The target is a DUF370 domain-containing protein from Natranaerobius, possibly a single domain of it: MFVHIGDNIVLPIKEIVGIFDISVLEDKATRDFLKISEEEGFVKNNKYDNRERSFVLTGQNIYFSPITSVTLKKRIEKIYNQQDGDLFEQEEEDEIDNT

The starting binder is an antibody Fv, with heavy and light variable domains: VH: QVQLVQSGAEVKKPGSSVKVSCKASGYTFAKYNIHWVRQAPGQGLEWIGYINPLFDTSEYNQKFKDKATITADESTNTAYMELSSLRSEDTAVYYCARLDDAFHYWGQGTLVTVSS VL: DIQMTQSPSTLSASVGDRVTITCSASSSVNYLHWYQQKPGKAPKLLIYTVSNLASGVPARFSGSGSGTEFTLTISSLQPDDFATYYCHQDSGLPWTFGQGTKVEVK

Backbone model:
């Protein structure tokens, strides 16, 4: 399952660790983390043009998105709900497992 | 309140350089790009470039690539623009501006006069 | 570069007049803004992203347009509105401004 995060970027949903609103830049620890991540080459496809509304953390990289974190989370929920129409009971069991 | 306060007017000789400062207050400095715009006497507005203070990355109008150097110091909430190899045609008011959806906040402007 | 051309360059008007200023782009733009500037002052944002009124700007100002053609309208000119007006695109680098339209007392 994949989600479109804008700027023609599509990510495997299973690789997403977190989705953060750009407002988290108010927190200094978050800014320091992003600076180090950029210096280490983990920040991909960022135009640095102030149109970023969220960033998506994966196991390998950080992707900035023009789409809000709320909208991205809704897109992912919608993808699961469309798939859940056919596989709902199986995915529900996987969530409950919490391993 | 968001404020951008620029350094004072400068009178410079041709061939010298100048560094204009833009001190920001009232918001998280790293969150917004700071742009520089100039206005020569009796002329319109020209976009020079910007700095992203979070990543310390800059972008320039190609016209100004060899003239201007834009930097920022997050520890003092200050953006800088250095103009090198000054000529009389560099005489202008130089503004800093914060980009939101557009330039919602502007500095007061810094007049740089280049004369012999 | 995306060239922004304003029309007219100078406009003579009276208090109460409806004033229309146009801005033409050499190629399509999605982000167009309008600023007012008075002598010795920094520009002031009026309209952002074609039609959104900036905070504290009187409702007599409005913006419209799409693609390559954009309009700033002042429905009833007030004494405070005699100034120079600039359009601005930030859709393509380098970002560019129109040459300005001076609105002056008739």
């Amino acid at each position: 399952m994949f989600v479109h995060i804008g700027d023609n970027i599509v990510l495997p949903i299973k690789e997403i660790v977190g989705i953060f609103d750009i407002s988290v830049l108010e927190d200094k620890a978050t800014r320091d983390f992003l600076k180090i991540s950029e210096e280490e080459g983990f920040v991909k496809n960022n135009k640095y043009d102030n149109r970023e509304r969220s960033f998506v953390l994966t196991g390998q990289n950080i992707y900035f998105s023009p789409i809000t974190s709320v909208t991205l989370k809704k897109r992912i929920e919608k993808i699961y709900n469309q798939q859940d129409g056919d596989l709902f009971e199986q995915e529900e069991e996987d969530e409950i497992d919490n391993t | 309140q968001v404020q951008l306060v620029q350094s004072g007017a400068e009178v410079k000789k041709p061939g010298s350089s100048v560094k204009v400062s833009c001190k920001a207050s009232g918001y998280t400095f790293a969150k917004y790009n700071i742009h520089w715009v100039r206005q020569a006497p009796g002329q319109g507005l020209e976009w020079i470039g910007y700095i992203n203070p979070l990543f310390d990355t800059s972008e320039y109008n190609q016209k100004f690539k060899d003239k201007a150097t834009i930097t920022a110091d997050e520890s003092t909430n200050t953006a800088y623009m250095e103009l090198s190899s000054l000529r009389s045609e560099d005489t202008a008011v130089y503004y800093c501006a914060r980009l939101d959806d557009a330039f919602h906040y502007w500095g007061q402007g810094t007049l740089v006069t280049v004369s012999s | 570069d995306i060239q922004m051309t304003q029309s007219p360059s100078t406009l003579s008007a009276s208090v109460g007049d409806r004033v229309t200023i146009t801005c033409s782009a050499s190629s399509s733009v999605n982000y167009l803004h309008w600023y007012q500037q008075k002598p010795g002052k920094a520009p002031k944002l009026l309209i952002y992203t074609v039609s959104n009124l900036a905070s504290g700007v009187p409702a007599r100002f409005s913006g419209s347009g799409s693609g390559t053609e954009f309009t700033l309208t002042i429905s009833s000119l007030q004494p405070d509105d005699f100034a120079t007006y600039y359009c601005h695109q930030d859709s393509g680098l380098p970002w560019t401004f129109g040459q300005g339209t001076k609105v002056e007392v008739k």

The site on the target combines a helical patch (Leu25, Glu26, Arg31, Leu34, Lys35, Glu38), a loop bearing Tyr48, Asn50 and Arg51, and the strand residues Arg53 and Phe64. Residues are numbered sequentially along each chain, without an antibody numbering scheme. All structures and binding changes here are computed, and none has been checked by experiment. Each round mutates the parent, the best design so far, and is judged against it.

We begin with light-chain aspartate 90 to tyrosine, which leaves predicted affinity about the same. This CDR-L3 residue trades a salt bridge with target Arg51 for packing against it. An aromatic ring can lie along an arginine side chain, which may compensate for the lost charge pair.

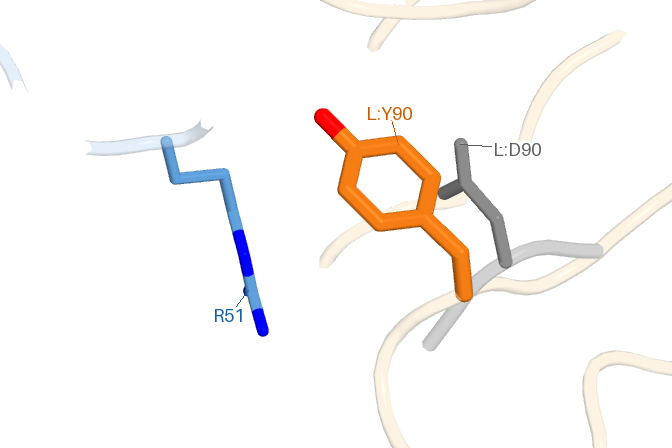
Light-chain aspartate 90 to tyrosine beside target Arg51, with the old side chain in gray, the new one in orange and the target in blue. Here and below, any dashes link polar atoms that lie close in one sampled model; the text counts only contacts that most of the models share.

Heavy-chain leucine 54 to aspartate gives a large predicted loss. In the parent, this CDR-H2 leucine nestles against target Leu25, Arg31 and Lys35. The mutant cannot be placed reliably on the target, so its contacts are unknown. Arginine and lysine might seem to invite an acid, but their long hydrocarbon stems probably form a greasy surface with Leu25.

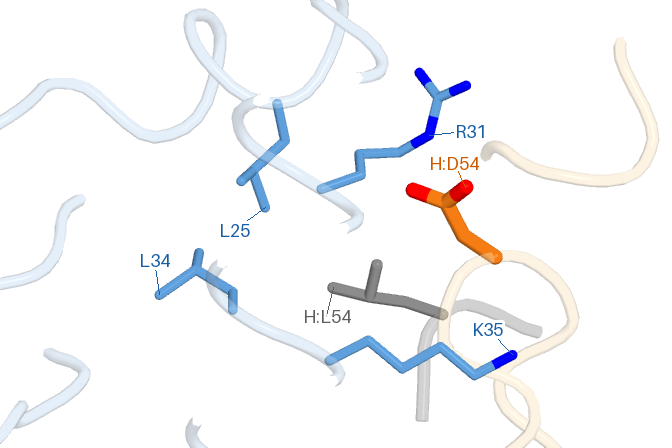
Heavy-chain leucine 54 to aspartate, with target Leu25, Arg31, Leu34 and Lys35.

With heavy-chain threonine 57 to lysine, predicted affinity rises sharply. Threonine, also in CDR-H2, only rests against target Tyr48. Lysine keeps that contact and reaches target Glu38 to form a salt bridge. The added charge pair plausibly outweighs the loss of another, between heavy-chain Asp101 and target Arg53. Lys57 is carried forward.

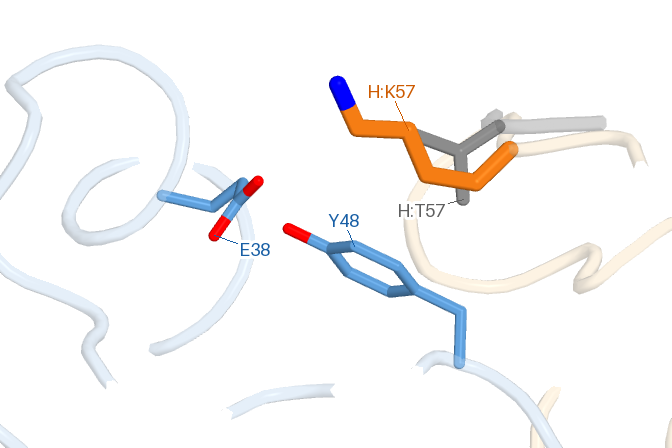
Heavy-chain threonine 57 to lysine, with target Glu38 and Tyr48.

Heavy-chain threonine 28 to lysine is expected to reduce affinity. The CDR-H1 threonine hydrogen-bonds to target Glu26 and lies against Arg31, whereas lysine hardly reaches either. A nearby acid does not guarantee a salt bridge: the short hydroxyl side chain seems better placed, and Arg31 may repel a positive charge.

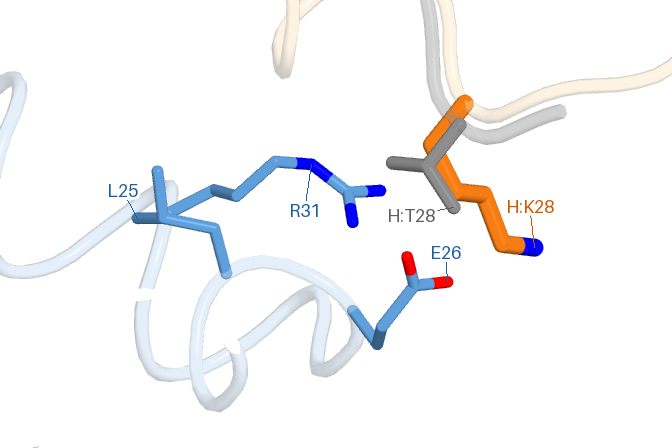
Heavy-chain threonine 28 to lysine, with target Leu25, Glu26 and Arg31.

Next comes heavy-chain lysine 31 to isoleucine, a predicted gain. This CDR-H1 position gives up its salt bridge with target Glu26, still packs against Leu25 and Glu26, and adds a backbone hydrogen bond to Asn50. Heavy-chain Asn33 also gains a hydrogen bond to target Asn50, although heavy-chain Leu99 loses one. A compact hydrophobic group may seat the loop better than a flexible lysine. Ile31 joins the parent.

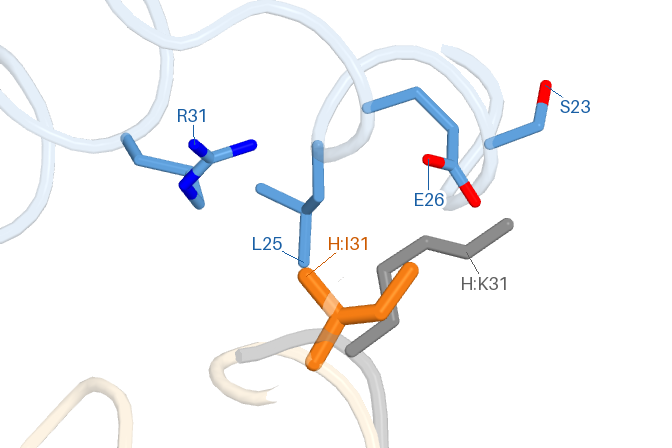
Heavy-chain lysine 31 to isoleucine, with target Ser23, Leu25, Glu26 and Arg31.

One round combines heavy-chain phenylalanine 55 to glutamine, heavy-chain lysine 57 to glutamine and light-chain tyrosine 31 to tryptophan. Together they are predicted to destabilize the complex severely. In the parent, Phe55 sits among target Leu34, Glu38, Tyr48 and Phe64, Lys57 pairs with Glu38, and Tyr31 leans on Arg51. No dependable binding arrangement emerges for the mutant. Losing the aromatic ring and the charge could both matter, but the effects cannot be separated.

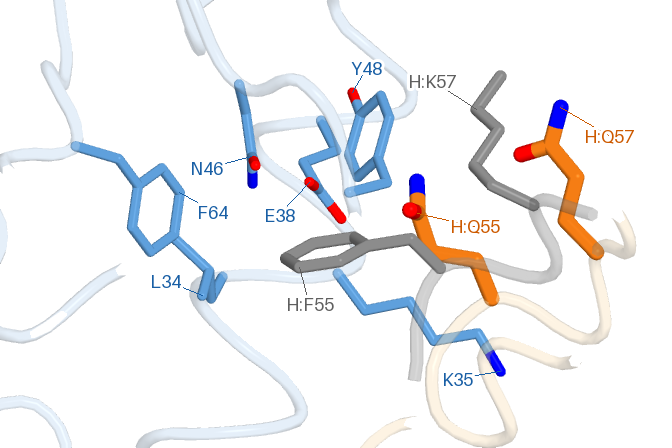
Heavy-chain phenylalanine 55 and lysine 57, each to glutamine, with target Leu34, Lys35, Glu38, Asn46, Tyr48 and Phe64.

Light-chain aspartate 90 to serine makes no appreciable difference to predicted affinity. The backbone hydrogen bond to target Arg51 remains, and a side-chain hydrogen bond replaces the salt bridge. As with tyrosine, a negative charge appears dispensable here. The parent keeps aspartate.

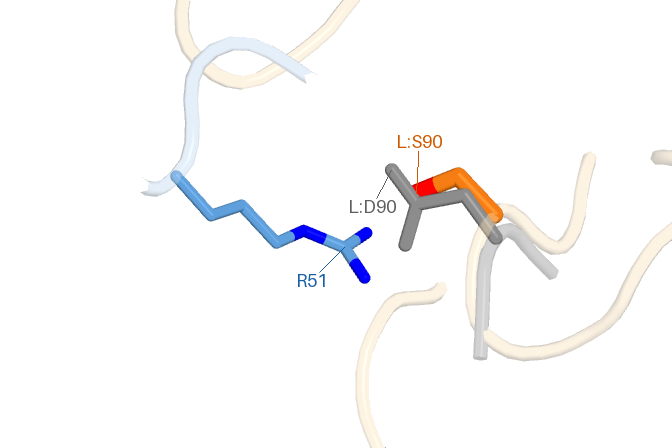
Light-chain aspartate 90 to serine, with target Arg51.

Three heavy-chain mutations, isoleucine 31 to valine, asparagine 33 to serine and tyrosine 50 to serine, together bring a large predicted loss. Val31 retains only the contact with target Leu25. Asn33 and Tyr50 both hydrogen-bond to the backbone of target Tyr48, and Asn33 also engages Asn50, while the serines merely graze this loop. The shorter side chains probably leave it poorly held, though no single mutation can be blamed.

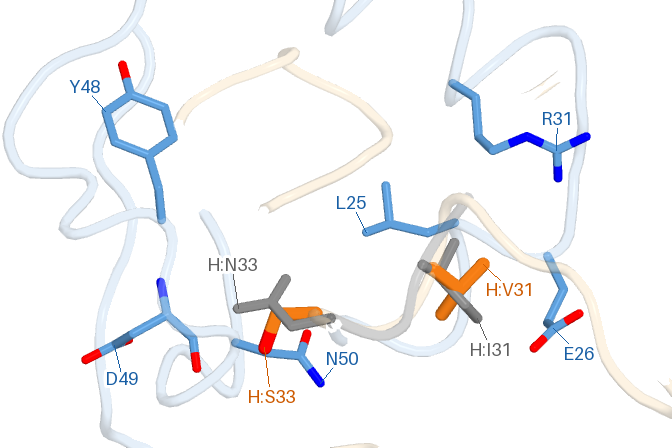
Heavy-chain isoleucine 31 to valine and asparagine 33 to serine, with target Leu25, Glu26, Arg31, Tyr48, Asp49 and Asn50.

Predicted affinity falls steeply with heavy-chain leucine 54 to phenylalanine. The ring keeps target Arg31 and Lys35 but exchanges Leu25 for Leu34, which neighboring heavy-chain Phe55 no longer touches. Heavy-chain Asn33 also loses a hydrogen bond to target Asn50. The larger residue appears to crowd its neighbor, and new polar contacts from CDR-H3 do not make up for it.

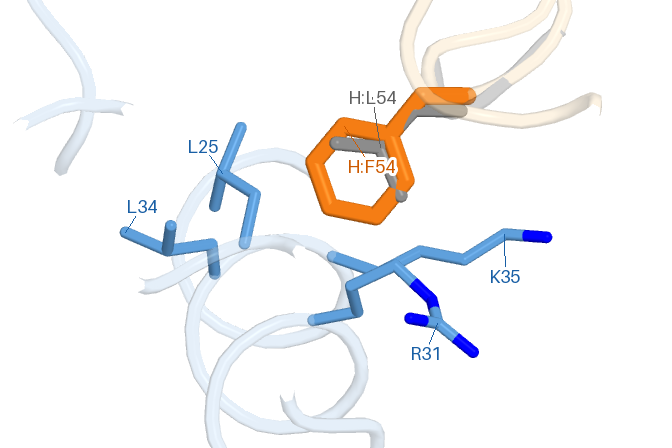
Heavy-chain leucine 54 to phenylalanine, with target Leu25, Arg31, Leu34 and Lys35.

Light-chain serine 91 to asparagine is predicted to be neutral. Neither side chain makes lasting contact with the target, so exchanging one small polar residue for another in this part of CDR-L3 probably has little to act on.

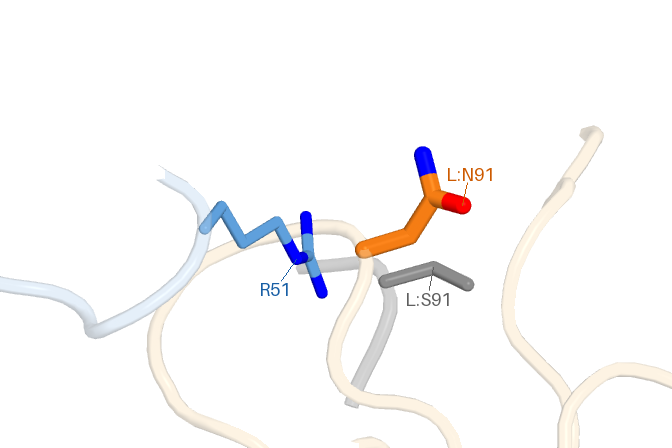
Light-chain serine 91 to asparagine, with target Arg51.

Heavy-chain leucine 54 to tryptophan is expected to reduce affinity greatly. Tryptophan keeps target Leu25 and Arg31, loses Lys35, and spreads onto Leu34 and Phe64. Again heavy-chain Phe55 loses Leu34, and Asn33 loses a hydrogen bond to Asn50. Taken with aspartate and phenylalanine, this suggests that position 54 needs both hydrophobicity and a modest size.

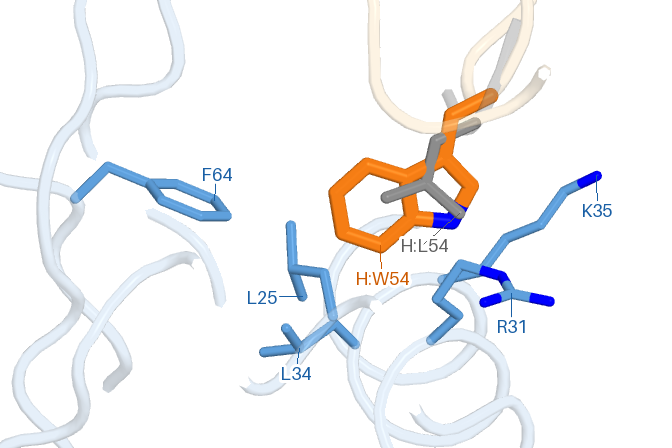
Heavy-chain leucine 54 to tryptophan, with target Leu25, Arg31, Leu34, Lys35 and Phe64.

Heavy-chain leucine 99 to phenylalanine, light-chain histidine 33 to threonine and light-chain aspartate 90 to serine are jointly predicted to stabilize the complex. In CDR-H3, Leu99 only brushes target Asp49 and Asn50, whereas Phe99 packs against Asn50 and Arg51. Ser90 hydrogen-bonds to Arg51, and light-chain position 33 has no persistent target contact either way. Ser90 alone was neutral, so the new ring is a plausible contributor, but an indirect effect of Thr33 or of the combination remains possible. All three are carried forward.

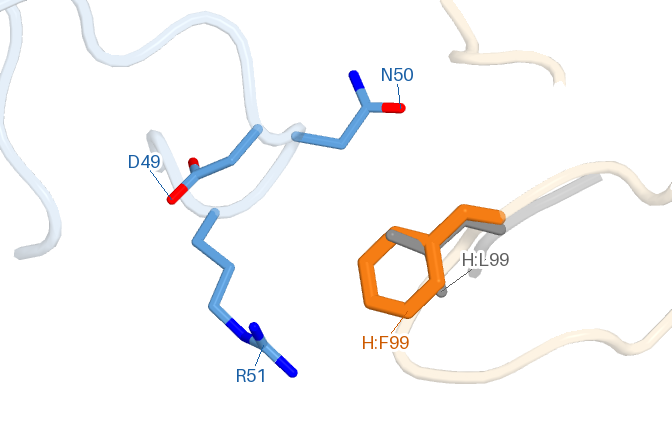
Heavy-chain leucine 99 to phenylalanine, with target Asp49, Asn50 and Arg51.

After heavy-chain asparagine 52 to tyrosine, predicted affinity holds steady. Both residues lie against target Tyr48. Nearby, heavy-chain Leu54 loses target Leu25 and Phe55 loses Phe64, while Ile31 gains Arg31. The added bulk seems to redistribute packing without improving it, and Asn52 stays.

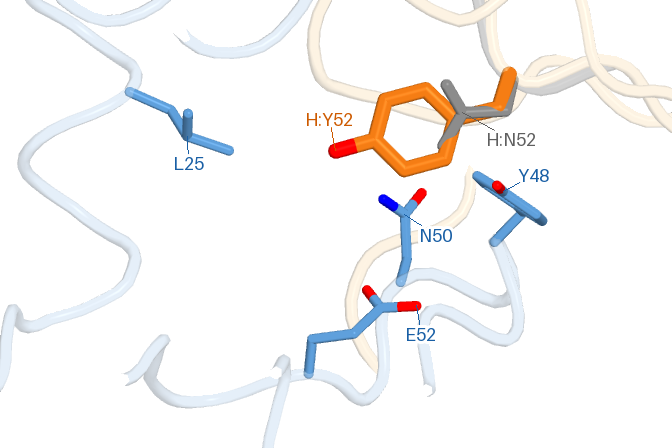
Heavy-chain asparagine 52 to tyrosine, with target Leu25, Tyr48, Asn50 and Glu52.

Combining heavy-chain phenylalanine 55 to threonine, heavy-chain lysine 57 to valine and light-chain tyrosine 31 to glutamate produces a large predicted loss. Thr55 still meets target Glu38 and Tyr48 but no longer Leu34 or Phe64. Val57 keeps Tyr48 without the salt bridge to Glu38, and Glu31 makes no stable contact with Arg51 despite its opposite charge. Both hydrophobic packing and charge pairing are diminished, and their shares of the loss are unknown.

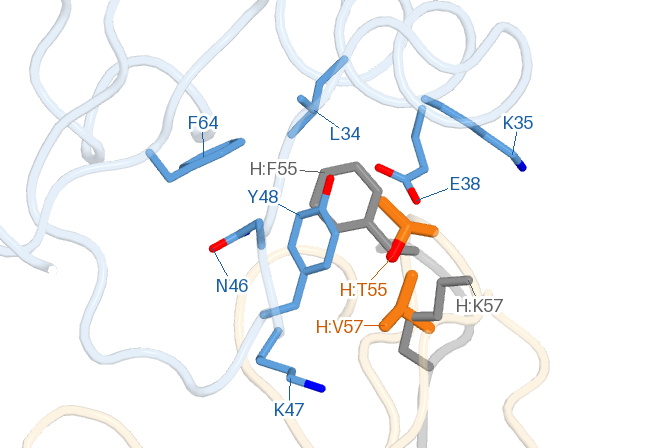
Heavy-chain phenylalanine 55 to threonine and lysine 57 to valine, with target Leu34, Lys35, Glu38, Asn46, Lys47, Tyr48 and Phe64.

Heavy-chain phenylalanine 99 to tyrosine leaves predicted affinity essentially unchanged. The ring still rests on target Asn50, while a hydrogen bond replaces the packing against Arg51. The two interactions appear comparable in value, and the parent retains phenylalanine.

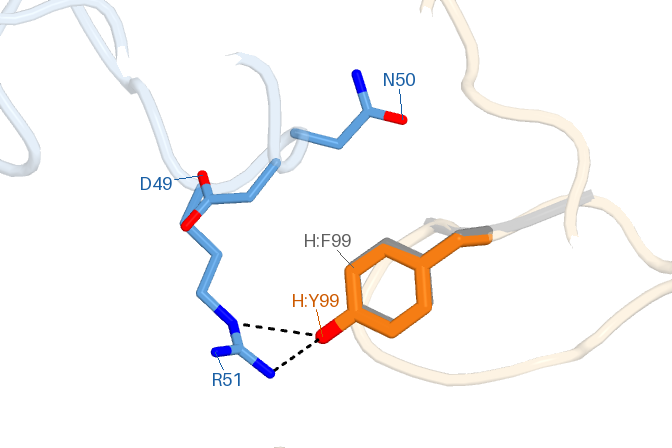
Heavy-chain phenylalanine 99 to tyrosine, with target Asp49, Asn50 and Arg51.

Heavy-chain aspartate 100 to glycine brings neither a predicted gain nor a loss. The CDR-H3 aspartate has no sustained target contact, and glycine only skims target Asn50. This side chain seems to contribute little, and the mutation is not kept.

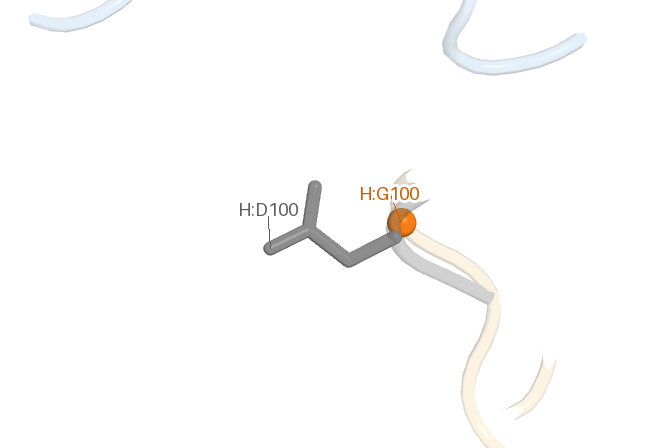
Heavy-chain aspartate 100 to glycine, with no target residue near enough to be drawn.

The best design carries heavy-chain Ile31, Lys57 and Phe99 with light-chain Thr33 and Ser90. Its interface is modelled with confidence, and its predicted affinity is far above that of the starting antibody.

Its sequence is: VH: QVQLVQSGAEVKKPGSSVKVSCKASGYTFAIYNIHWVRQAPGQGLEWIGYINPLFDKSEYNQKFKDKATITADESTNTAYMELSSLRSEDTAVYYCARFDDAFHYWGQGTLVTVSS VL: DIQMTQSPSTLSASVGDRVTITCSASSSVNYLTWYQQKPGKAPKLLIYTVSNLASGVPARFSGSGSGTEFTLTISSLQPDDFATYYCHQSSGLPWTFGQGTKVEVK

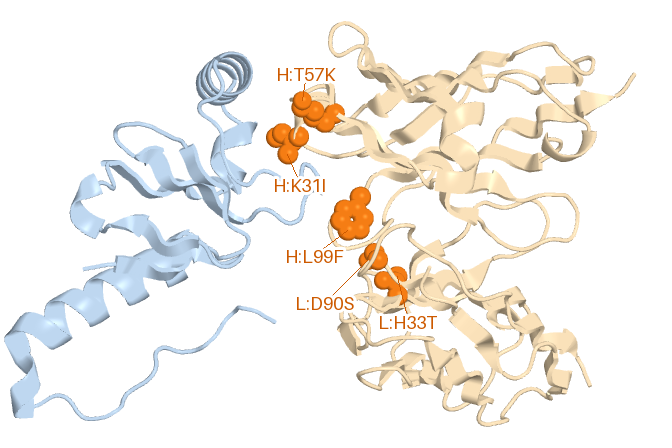
The whole final complex, with the target in pale blue, the binder in pale orange and the side chains that differ from the start as orange spheres.

Against this target, the predictions favor a closely fitted CDR-H2. Heavy-chain position 54 does best with leucine, against target Leu25 and the stems of Arg31 and Lys35, and position 57 with a lysine that reaches Glu38. Between them, aromatic Phe55 covers target Leu34, Tyr48 and Phe64, although it was only ever replaced alongside other residues. In CDR-H1, the predictions favor a short hydrogen-bonding threonine at 28 and a hydrophobic isoleucine at 31.

The target loop appears best held by heavy-chain Asn33 and Tyr50, which hydrogen-bond to its backbone, with either phenylalanine or tyrosine at heavy-chain 99 beside Asn50 and Arg51. Light-chain 90 and 91 and heavy-chain 52 and 100 tolerate the substitutions tried. The predictions argue against aspartate or a bulky ring at heavy-chain 54, lysine at heavy-chain 28, shortening the side chains that grip the target loop, and giving up Phe55, Lys57 and light-chain Tyr31 together.